An aspartate on a strand of the target, two places along from a phenylalanine, meets both chains of the antibody Fv examined here. The target is an ATP-dependent RecD2 DNA helicase OB-fold domain-containing protein from Lactobacillaceae, possibly a single domain of it.

Target sequence: MTGVVKRVTFADGFFRILEVMVLTTDLPWSQPMITVTGPVGTVSEGQVYRFVGYLTTNRRYGAQMVARFSEAVAN

Starting Fv: VH: QVQLQESGPGLVKPSETLSLTCTVSGYSDSYIYTLNWIRQPFGKGLEWMGYIFEEDSTSFNPSLKNRVTISRDTSKNQFSLKLSSVTAADTAVYYCARVDVYDPKNYWGQGTTVTVSS VL: DIQMTQSPSSLSASVGDRVTITCRASQDLYKFLNWYQQKPGKAPKLLIYYADKLQSGVPSRFSGSGSGTDYTFTISSLQPEDIATYFCQQAYDSPRTFGGGTKLEIK

Structure prediction before any mutation:
Amino acid sequence: MTGVVKRVTFADGFFRILEVMVLTTDLPWSQPMITVTGPVGTVSEGQVYRFVGYLTTNRRYGAQMVARFSEAVAN
Amino acid sequence: QVQLQESGPGLVKPSETLSLTCTVSGYSDSYIYTLNWIRQPFGKGLEWMGYIFEEDSTSFNPSLKNRVTISRDTSKNQFSLKLSSVTAADTAVYYCARVDVYDPKNYWGQGTTVTVSS
Amino acid sequence: DIQMTQSPSSLSASVGDRVTITCRASQDLYKFLNWYQQKPGKAPKLLIYYADKLQSGVPSRFSGSGSGTDYTFTISSLQPEDIATYFCQQAYDSPRTFGGGTKLEIK
């Protein structure tokens, strides 16, 4: 999944919780925004990243992506 | 609105274990948050002791030399602090705090004073 | 541990003055820096998060700025009810660490 990091809402070590505007994805996700969680390291708001991981479902708040990896995308 | 209240003994003897409970009441829309313990020696700065995230993900201040345990009882809306082998240096006001992630609201207890004295 | 150096340790100002407090971190915080107000006998209250974002219900005379290692907290026009101790706190890594505080008094 590739998207723009709109907010970085939590950090501790490499762990992050992000609000991401989806640009492209092969995940079964149709909403414009997704929550991304995991040890993705330092990311900047407004920048484009590729995230590798899977969707999970929280009964109270719906689906989110658990990312194991992120990389900056040029441009 | 969420409210937090610390409870536990105000006096603890040296070498014993300090044990505090934080009761969380009210409700919030947020499901992602940390539950924290912070202490403040009288007239001094704040020291973060640790947090619990979700059911069992914890992080502790290494300056406390592994004397800290933080645990959660979701069925009672409580989380707890244990600090082992206390000394006079552990005399402080102890705060519990909830830090919400998406709507970054902070909810603090009013604090409870713990004195370590023989 | 990320060390937080806060200055000044105390400050005296008049009602209506512009007040500025600074924090320097021992490493880049990537804007994970909060500002708290604490009145005597009370718990800290969050005013500013993510370096420059105002918490809901906090008056607009409070603001924050900065990035990297250097952060600034400002009260644009000091009010009598702003007498307190102010702390910065980094939220980038564990252990979370606080500045030493700035005691603000009215002249």
């Amino acid at each position: 999944m590739t998207g723009v990091v709109k907010r970085v809402t939590f950090a501790d070590g490499f762990f992050r919780i992000l609000e991401v505007m989806v640009l492209t994805t092969d995940l079964p996700w149709s909403q414009p925004m997704i929550t991304v969680t995991g040890p993705v390291g330092t990311v900047s708001e407004g920048q484009v990243y590729r995230f590798v991981g899977y969707l999970t479902t929280n009964r109270r708040y719906g689906a989110q992506m658990v990312a194991r990896f992120s990389e900056a995308v040029a441009n | 609105q969420v409210q937090l209240q610390e409870s536990g003994p105000g006096l603890v003897k040296p070498s014993e274990t300090l044990s505090l409970t934080c009761t969380v009441s009210g409700y919030s829309d947020s499901y992602i948050y940390t539950l924290n313990w912070i202490r403040q020696p009288f007239g001094k700065g704040l020291e973060w002791m640790g947090y619990i995230f979700e059911e069992d993900s914890t992080s502790f201040n290494p300056s406390l030399k592994n004397r800290v345990t933080i645990s959660r009882d979701t069925s009672k809306n409580q989380f707890s602090l244990k600090l082992s082998s206390v000394t006079a240096a552990d005399t402080a006001v102890y705060y519990c705090a909830r830090v919400d992630v998406y709507d970054p609201k902070n909810y603090w207890g009013q604090g409870t004073t713990v004195t370590v004295s023989s | 541990d990320i060390q937080m150096t806060q200055s000044p340790s105390s400050l005296s100002a008049s009602v209506g003055d512009r007040v500025t407090i600074t924090c320097r971190a021992s490493q880049d915080l990537y804007k994970f820096l909060n500002w708290y107000q604490q009145k005597p006998g009370k718990a800290p209250k969050l005013l500013i998060y993510y370096a420059d974002k105002l918490q809901s219900g906090v008056p607009s005379r409070f603001s924050g700025s900065g990035s990297g290692t250097d952060y600034t907290f400002t009260i644009s026009s000091l009010q009598p009810e702003d007498i307190a101790t102010y702390f910065c706190q980094q939220a980038y890594d564990s252990p979370r660490t606080f500045g030493g505080g700035t005691k603000l008094e009215i002249k």

All structures and binding effects come from computer modelling, not from measurement. Antibody residues are marked HC (heavy chain) or LC (light chain), unmarked residues belong to the target, and numbering is sequential along each chain. Each design is made from, and compared with, the best so far, called the parent.

Initially that aspartate, Asp12, contacts HC Tyr51, LC Ser94 and LC Arg96. HC Val101 rests against Thr9, Phe10 and Ile17, while HC Tyr31 lies against Asn58 and Tyr61.

## Design 1

What do HC S30T, Y31T and Y102F do to the starting Fv?

Prediction: The design scores above it and becomes the parent. HC Thr31 trades the tyrosine's packing for a backbone hydrogen bond with Arg60, which also gains a salt bridge to HC Glu54. HC Thr30 only grazes that region. HC Phe102 loses the hydrogen bond to Thr35 but keeps its packing and adds Thr9, suggesting that the hydroxyl is dispensable. No mutation can be credited separately.

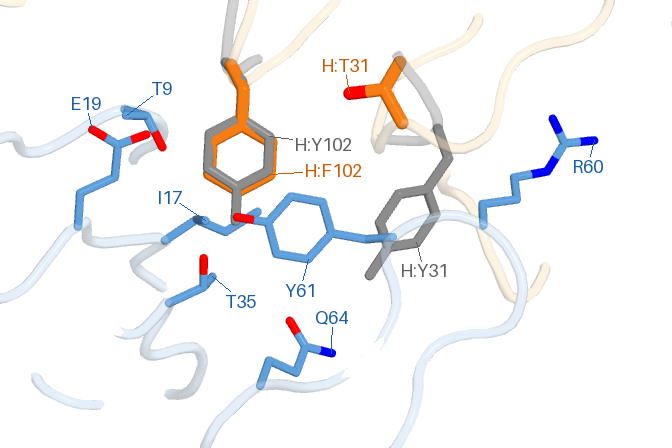
HC Y102F and Y31T, with old side chains gray, new ones orange, and target residues including Thr9, Thr35, Arg60 and Tyr61 blue. These views use one predicted model apiece and draw its polar contacts as dashes; the text counts only contacts that most of the models share.

## Design 2

How does HC F53L fare with LC A91V?

Prediction: This pair scores above the parent and is carried forward. HC Leu53 keeps Phe15 but loses Phe10 and Ile17, and LC Val91 brushes Ala11 as alanine does. LC Arg96 gains a salt bridge to Asp12, while HC Glu54 loses its own to Arg60. The new bridge may help, but the mutated residues' contacts do not explain the gain.

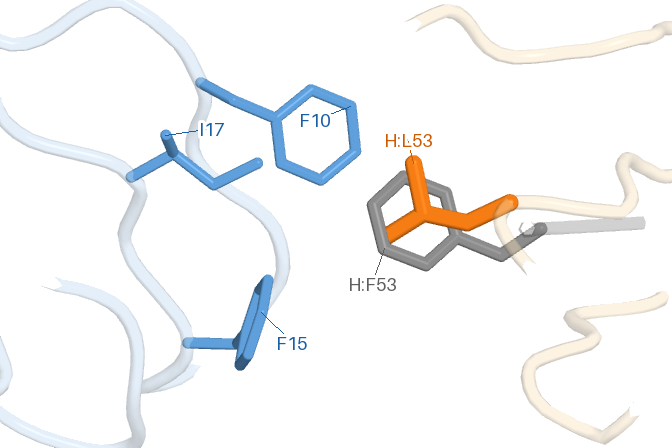
HC F53L beside Phe10, Phe15 and Ile17.

## Design 3

What follows from HC S59K and LC F32W?

Prediction: The result is about level with the parent, which stays. The larger LC Trp32 adds Thr9 and Phe10 to the contacts with Val8 and Ala11, and LC Tyr92 gains a backbone hydrogen bond with Gly13. HC position 59 still hardly reaches Asp12. The added contacts bring no evident net benefit.

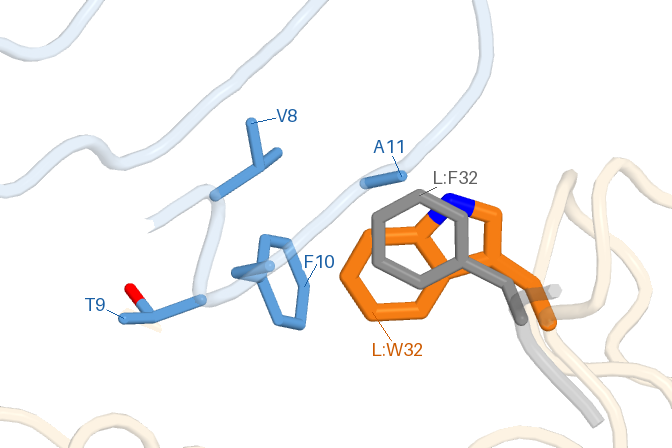
LC F32W beside Val8, Thr9, Phe10 and Ala11.

## Design 4

Where do HC E54L and LC V91G place the design?

Prediction: It scores roughly even with the parent and is set aside. HC Leu54 exchanges a hydrogen bond to Asn58 for packing and a backbone hydrogen bond with Tyr61. LC position 91 remains marginal, and HC Tyr51 stops packing against Asp12. Gains and losses may cancel.

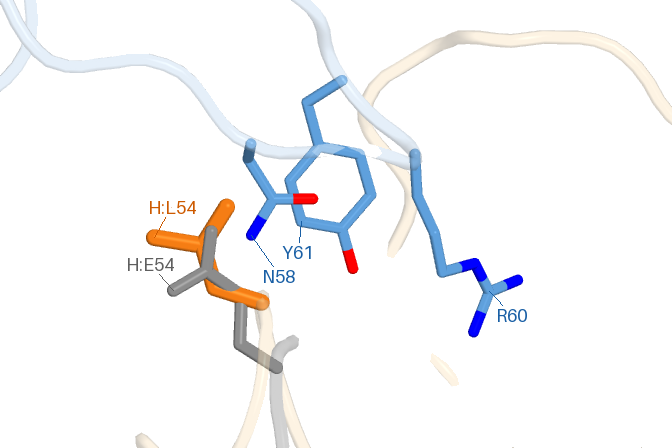
HC E54L near Asn58, Arg60 and Tyr61.

## Design 5

What happens with HC D29F, I32P and S59E?

Prediction: The design falls far below the parent and is dropped. No reliable pose emerges, so only the old contacts offer clues: HC Asp29 forms a salt bridge with Arg60, and HC Ile32 touches Ile17 and Tyr61. Phenylalanine cannot form that bridge, proline may distort the loop, and glutamate may repel Asp12.

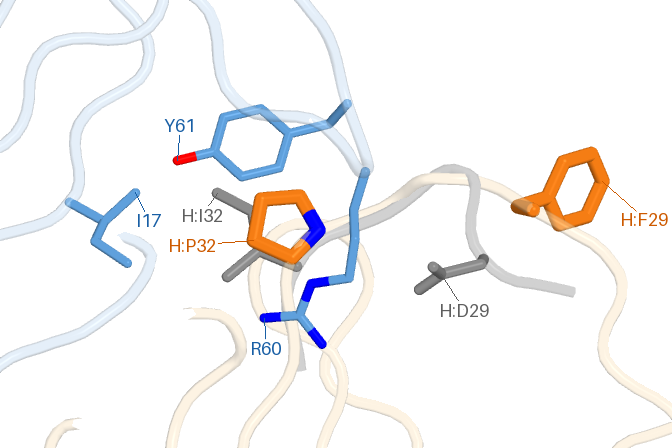
HC I32P and D29F overlaid on the parent's pose, with Ile17, Arg60 and Tyr61.

## Design 6

How does the Fv respond to HC D29S and LC R96V?

Prediction: It scores far below the parent, so neither mutation stays. HC Ser29 hydrogen-bonds to Arg60 in place of a salt bridge. LC Val96 loses the arginine's bridge to Asp12, its hydrogen bond to the Ala11 backbone and its packing against Phe10. The pose shifts, plausibly because both charge pairs help to position the Fv.

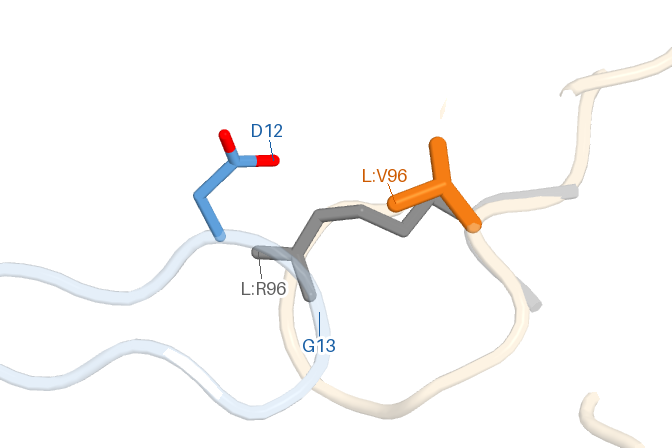
LC R96V near Asp12 and Gly13, with the parent overlaid on the new pose.

## Design 7

What is the effect of HC T30Y with LC F32D?

Prediction: The parent remains, as this design scores below it. HC Tyr30 settles against Arg60, but LC Asp32 scarcely reaches Val8 and Ala11, a nonpolar pair that probably suits a ring better than a short acid. A new salt bridge from LC Lys53 to Glu45 accompanies losses elsewhere at Phe15, Asn58 and Arg60.

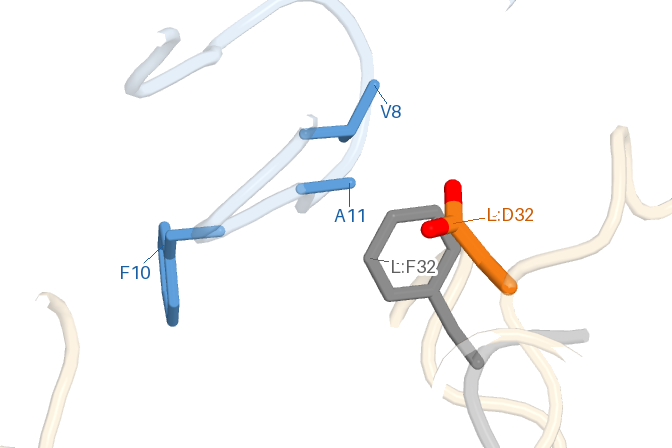
LC F32D beside Val8, Phe10 and Ala11.

## Design 8

What comes of combining HC P104Y with LC F32W?

Prediction: Scoring above the parent, this design replaces it. HC Tyr104 hydrogen-bonds to the Thr9 backbone, where proline has no lasting contact, and LC Trp32 again covers Val8 through Ala11. Since the tryptophan brings no net gain in design 3, the tyrosine or the pairing may be responsible, though neither mutation is tested alone.

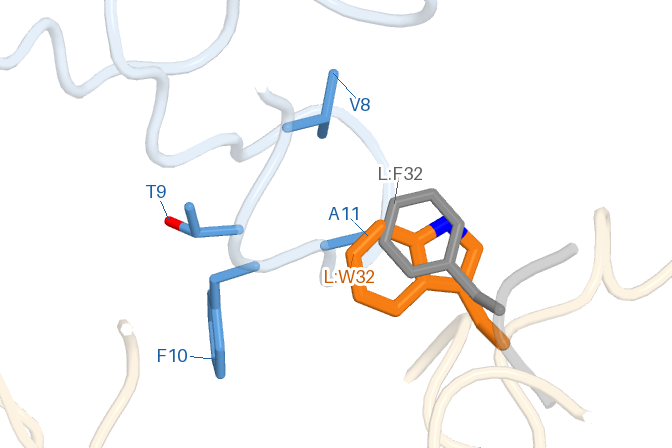
LC F32W alongside Val8 through Ala11.

## Design 9

How do HC T31I and Y104D compare with this parent?

Prediction: They score far below it and are discarded. HC Asp104 gains a salt bridge to Arg7 but loses the bond to Thr9. HC Ile31 only skims Tyr61, and HC Thr30 comes away from Arg60 and Tyr61. The new charge pair apparently cannot repay these losses.

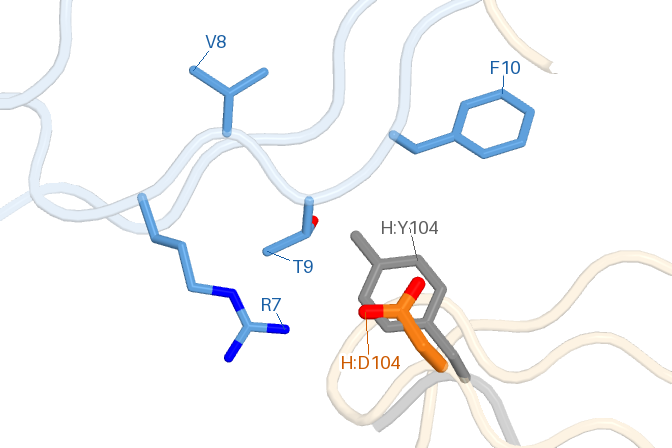
HC Y104D near Arg7, Val8, Thr9 and Phe10.

## Design 10

What if HC T30N and F102Q accompany LC R96Y?

Prediction: The combination lands far below the parent and is not kept. Its placement is uncertain. The mutations replace HC Thr30 against Arg60 and Tyr61, the HC Phe102 ring against Thr9 and Glu19, and the LC Arg96 charge beside Asp12. Any could matter, and the last echoes design 6.

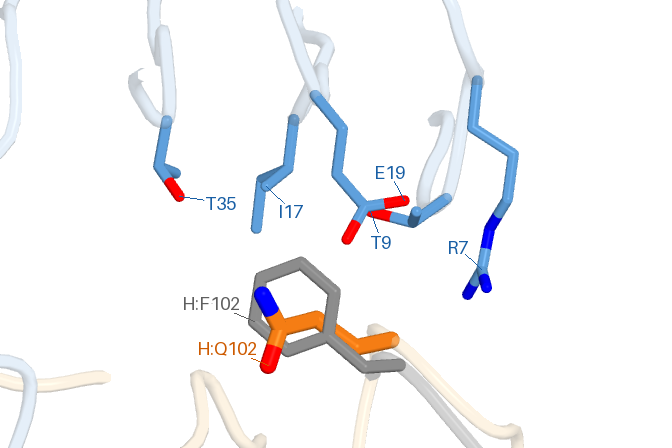
HC F102Q overlaid on the parent's pose, with Arg7, Thr9 and Glu19.

## Design 11

Where does HC I32G with LC V91I stand?

Prediction: It scores below the parent, which is retained. HC Gly32 has no side chain to lay against Ile17 and Tyr61, and neighbouring HC Thr30 and HC Tyr33 lose packing too, perhaps because the loop loosens. LC Ile91, despite its size, still only brushes Ala11.

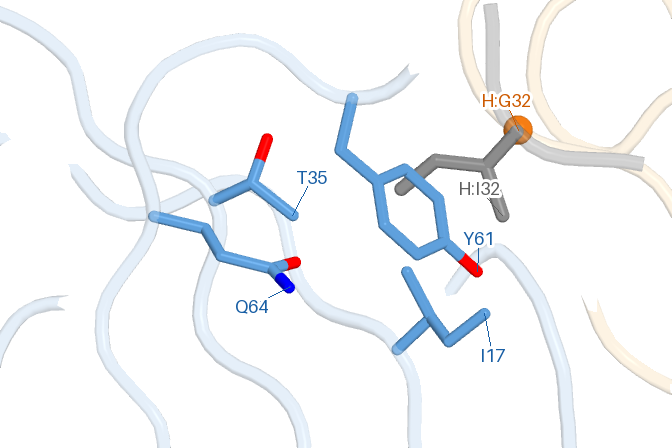
HC I32G near Ile17, Thr35, Tyr61 and Gln64.

## Design 12

What results from HC T30S, Y51E and D103R?

Prediction: This design scores far below the parent and goes no further. The model finds no dependable pose. HC Tyr51 ordinarily lies against Phe10 and hydrogen-bonds to Asp12, which a glutamate would probably repel. HC Ser30 may also pack less well against Arg60 and Tyr61. HC Asp103 has no steady target contact to lose.

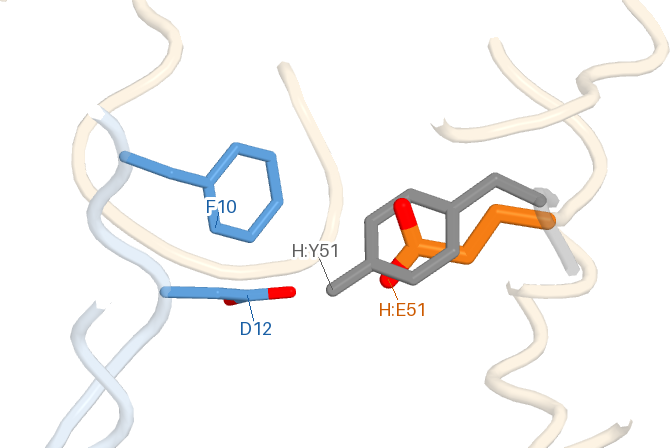
HC Y51E overlaid on the parent's pose, with Phe10 and Asp12.

## Design 13

How do the adjacent mutations LC Y92F and D93A fare?

Prediction: Together they score below the parent and are left behind. LC Phe92 keeps its backbone bond with Gly13, whereas LC Ala93 loses the aspartate's hydrogen bond to that residue. HC Thr30 also loses packing. These costs seem to outweigh both the removal of a like charge near Asp12 and new contacts by HC Leu53 and HC Tyr104.

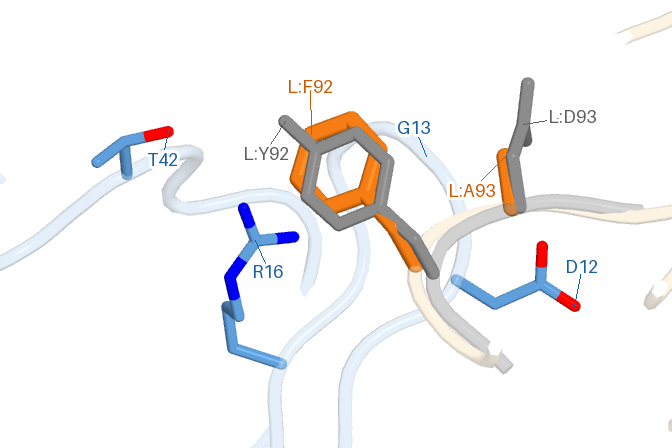
LC Y92F and D93A near Asp12, Gly13, Arg16 and Thr42.

## Design 14

What does HC V101D do alongside LC R96F?

Prediction: The parent stays, with this variant far below it. No trustworthy pose is available. HC Asp101 would put a charge where valine meets Thr9 and the hydrophobic Phe10 and Ile17, and LC Phe96 cannot form a salt bridge with Asp12. Either mismatch could be costly.

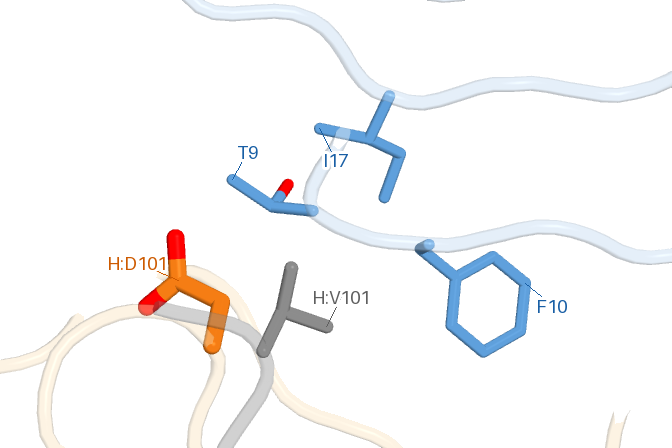
HC V101D overlaid on the parent's pose, with Thr9, Phe10 and Ile17.

## Design 15

What happens when HC Y33F, HC Y51F and LC S94V each remove a hydroxyl?

Prediction: The design scores far below the parent and is dropped. In the parent, HC Tyr33 hydrogen-bonds to Arg60, while HC Tyr51 and LC Ser94 both bond to Asp12. Those hydroxyls probably matter as a group, although the variant cannot be placed with confidence.

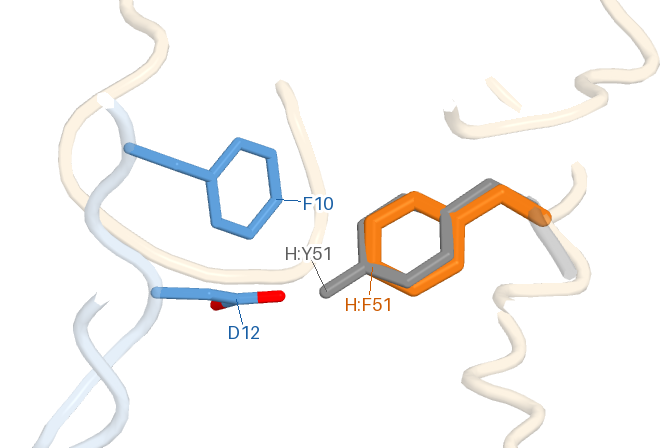
HC Y51F overlaid on the parent's pose, with Phe10 and Asp12.

## Design 16

How does the Fv score with LC Y92S and D93G?

Prediction: It comes in below the parent, which stands. LC Ser92 preserves the backbone bond with Gly13, but LC Gly93 loses the aspartate's hydrogen bond, and HC Thr30 leaves Tyr61. As in design 13, LC Asp93 looks useful despite its proximity to Asp12, though LC Tyr92 is replaced both times.

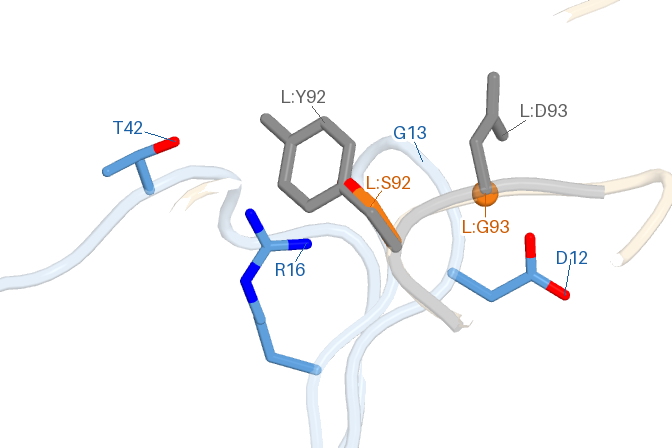
LC Y92S and D93G near Asp12, Gly13, Arg16 and Thr42.

## Design 17

What follows when HC E54L is paired with HC S57Y?

Prediction: The pair scores above the parent and is adopted. HC Leu54 replaces a faint contact at Asn58 with packing and a backbone hydrogen bond at Tyr61. HC Tyr57 reaches Phe15, which serine does not, and HC Leu53 adds Phe10 and Ile17. This wider hydrophobic cover may outweigh contacts lost by the first HC loop. HC E54L also appears in the level design 4, so any benefit from it may depend on context.

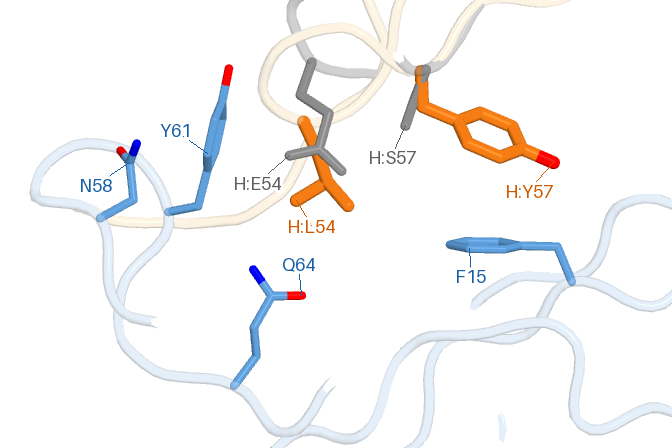
HC E54L and S57Y near Phe15, Asn58, Tyr61 and Gln64.

## Design 18

Where do HC Y51K, HC Y104F and LC Y92G lead?

Prediction: They score far below the parent and are not kept. With no reliable pose, the causes are conjectural. HC Lys51 removes the ring against Phe10 and the hydroxyl beside Asp12, HC Phe104 lacks the hydroxyl for the Thr9 backbone, and LC Gly92 may loosen the loop at Gly13.

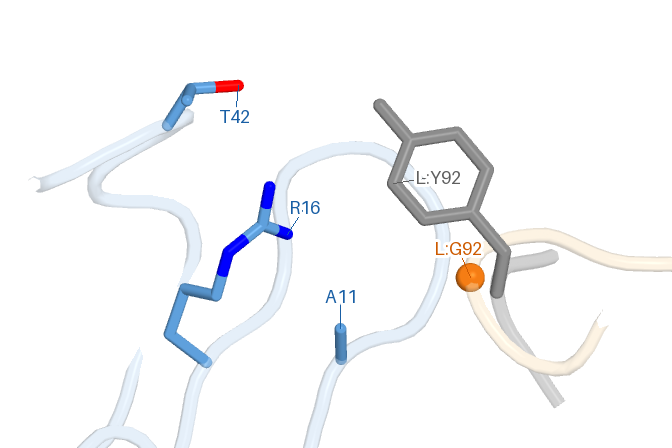
LC Y92G near Ala11, Arg16 and Thr42.

## What the target asks of a binder

Design 17 is the best overall, scoring far above the start with a confidently modelled interface. It carries HC S30T, Y31T, F53L, E54L, S57Y, Y102F and P104Y, plus LC F32W and A91V.

Final Fv: VH: QVQLQESGPGLVKPSETLSLTCTVSGYSDTTIYTLNWIRQPFGKGLEWMGYILLEDYTSFNPSLKNRVTISRDTSKNQFSLKLSSVTAADTAVYYCARVDVFDYKNYWGQGTTVTVSS VL: DIQMTQSPSSLSASVGDRVTITCRASQDLYKWLNWYQQKPGKAPKLLIYYADKLQSGVPSRFSGSGSGTDYTFTISSLQPEDIATYFCQQVYDSPRTFGGGTKLEIK

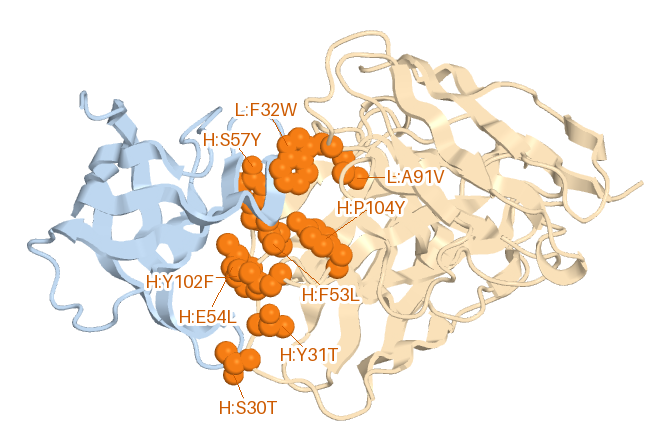
The final complex, with the target pale blue, the Fv pale orange and side chains that differ from the start as orange spheres.

The predictions favor a polar setting for Asp12: a positive charge at LC 96 and hydroxyls at HC 51 and LC 94, with LC Asp93 bonding to neighbouring Gly13. Over Phe10, Phe15 and Ile17 they favor aliphatic or aromatic side chains, supplied by HC Tyr51, Leu53, Tyr57 and Val101. Along Arg7 to Ala11, the preferred design uses the rings of LC Trp32, HC Phe102 and HC Tyr104. At Arg60 and Tyr61, it uses threonines at HC 30 and 31, tyrosine at HC 33 and aliphatic side chains at HC 32 and 54.

The predictions disfavor designs that replace LC Arg96, LC Asp93 or HC Asp29, strip the hydroxyls around Asp12, put glycine or proline at HC 32, or place acids at HC 51, 101 or 104 or at LC 32. Because every design changes several residues, each of these preferences is an inference from combined mutations.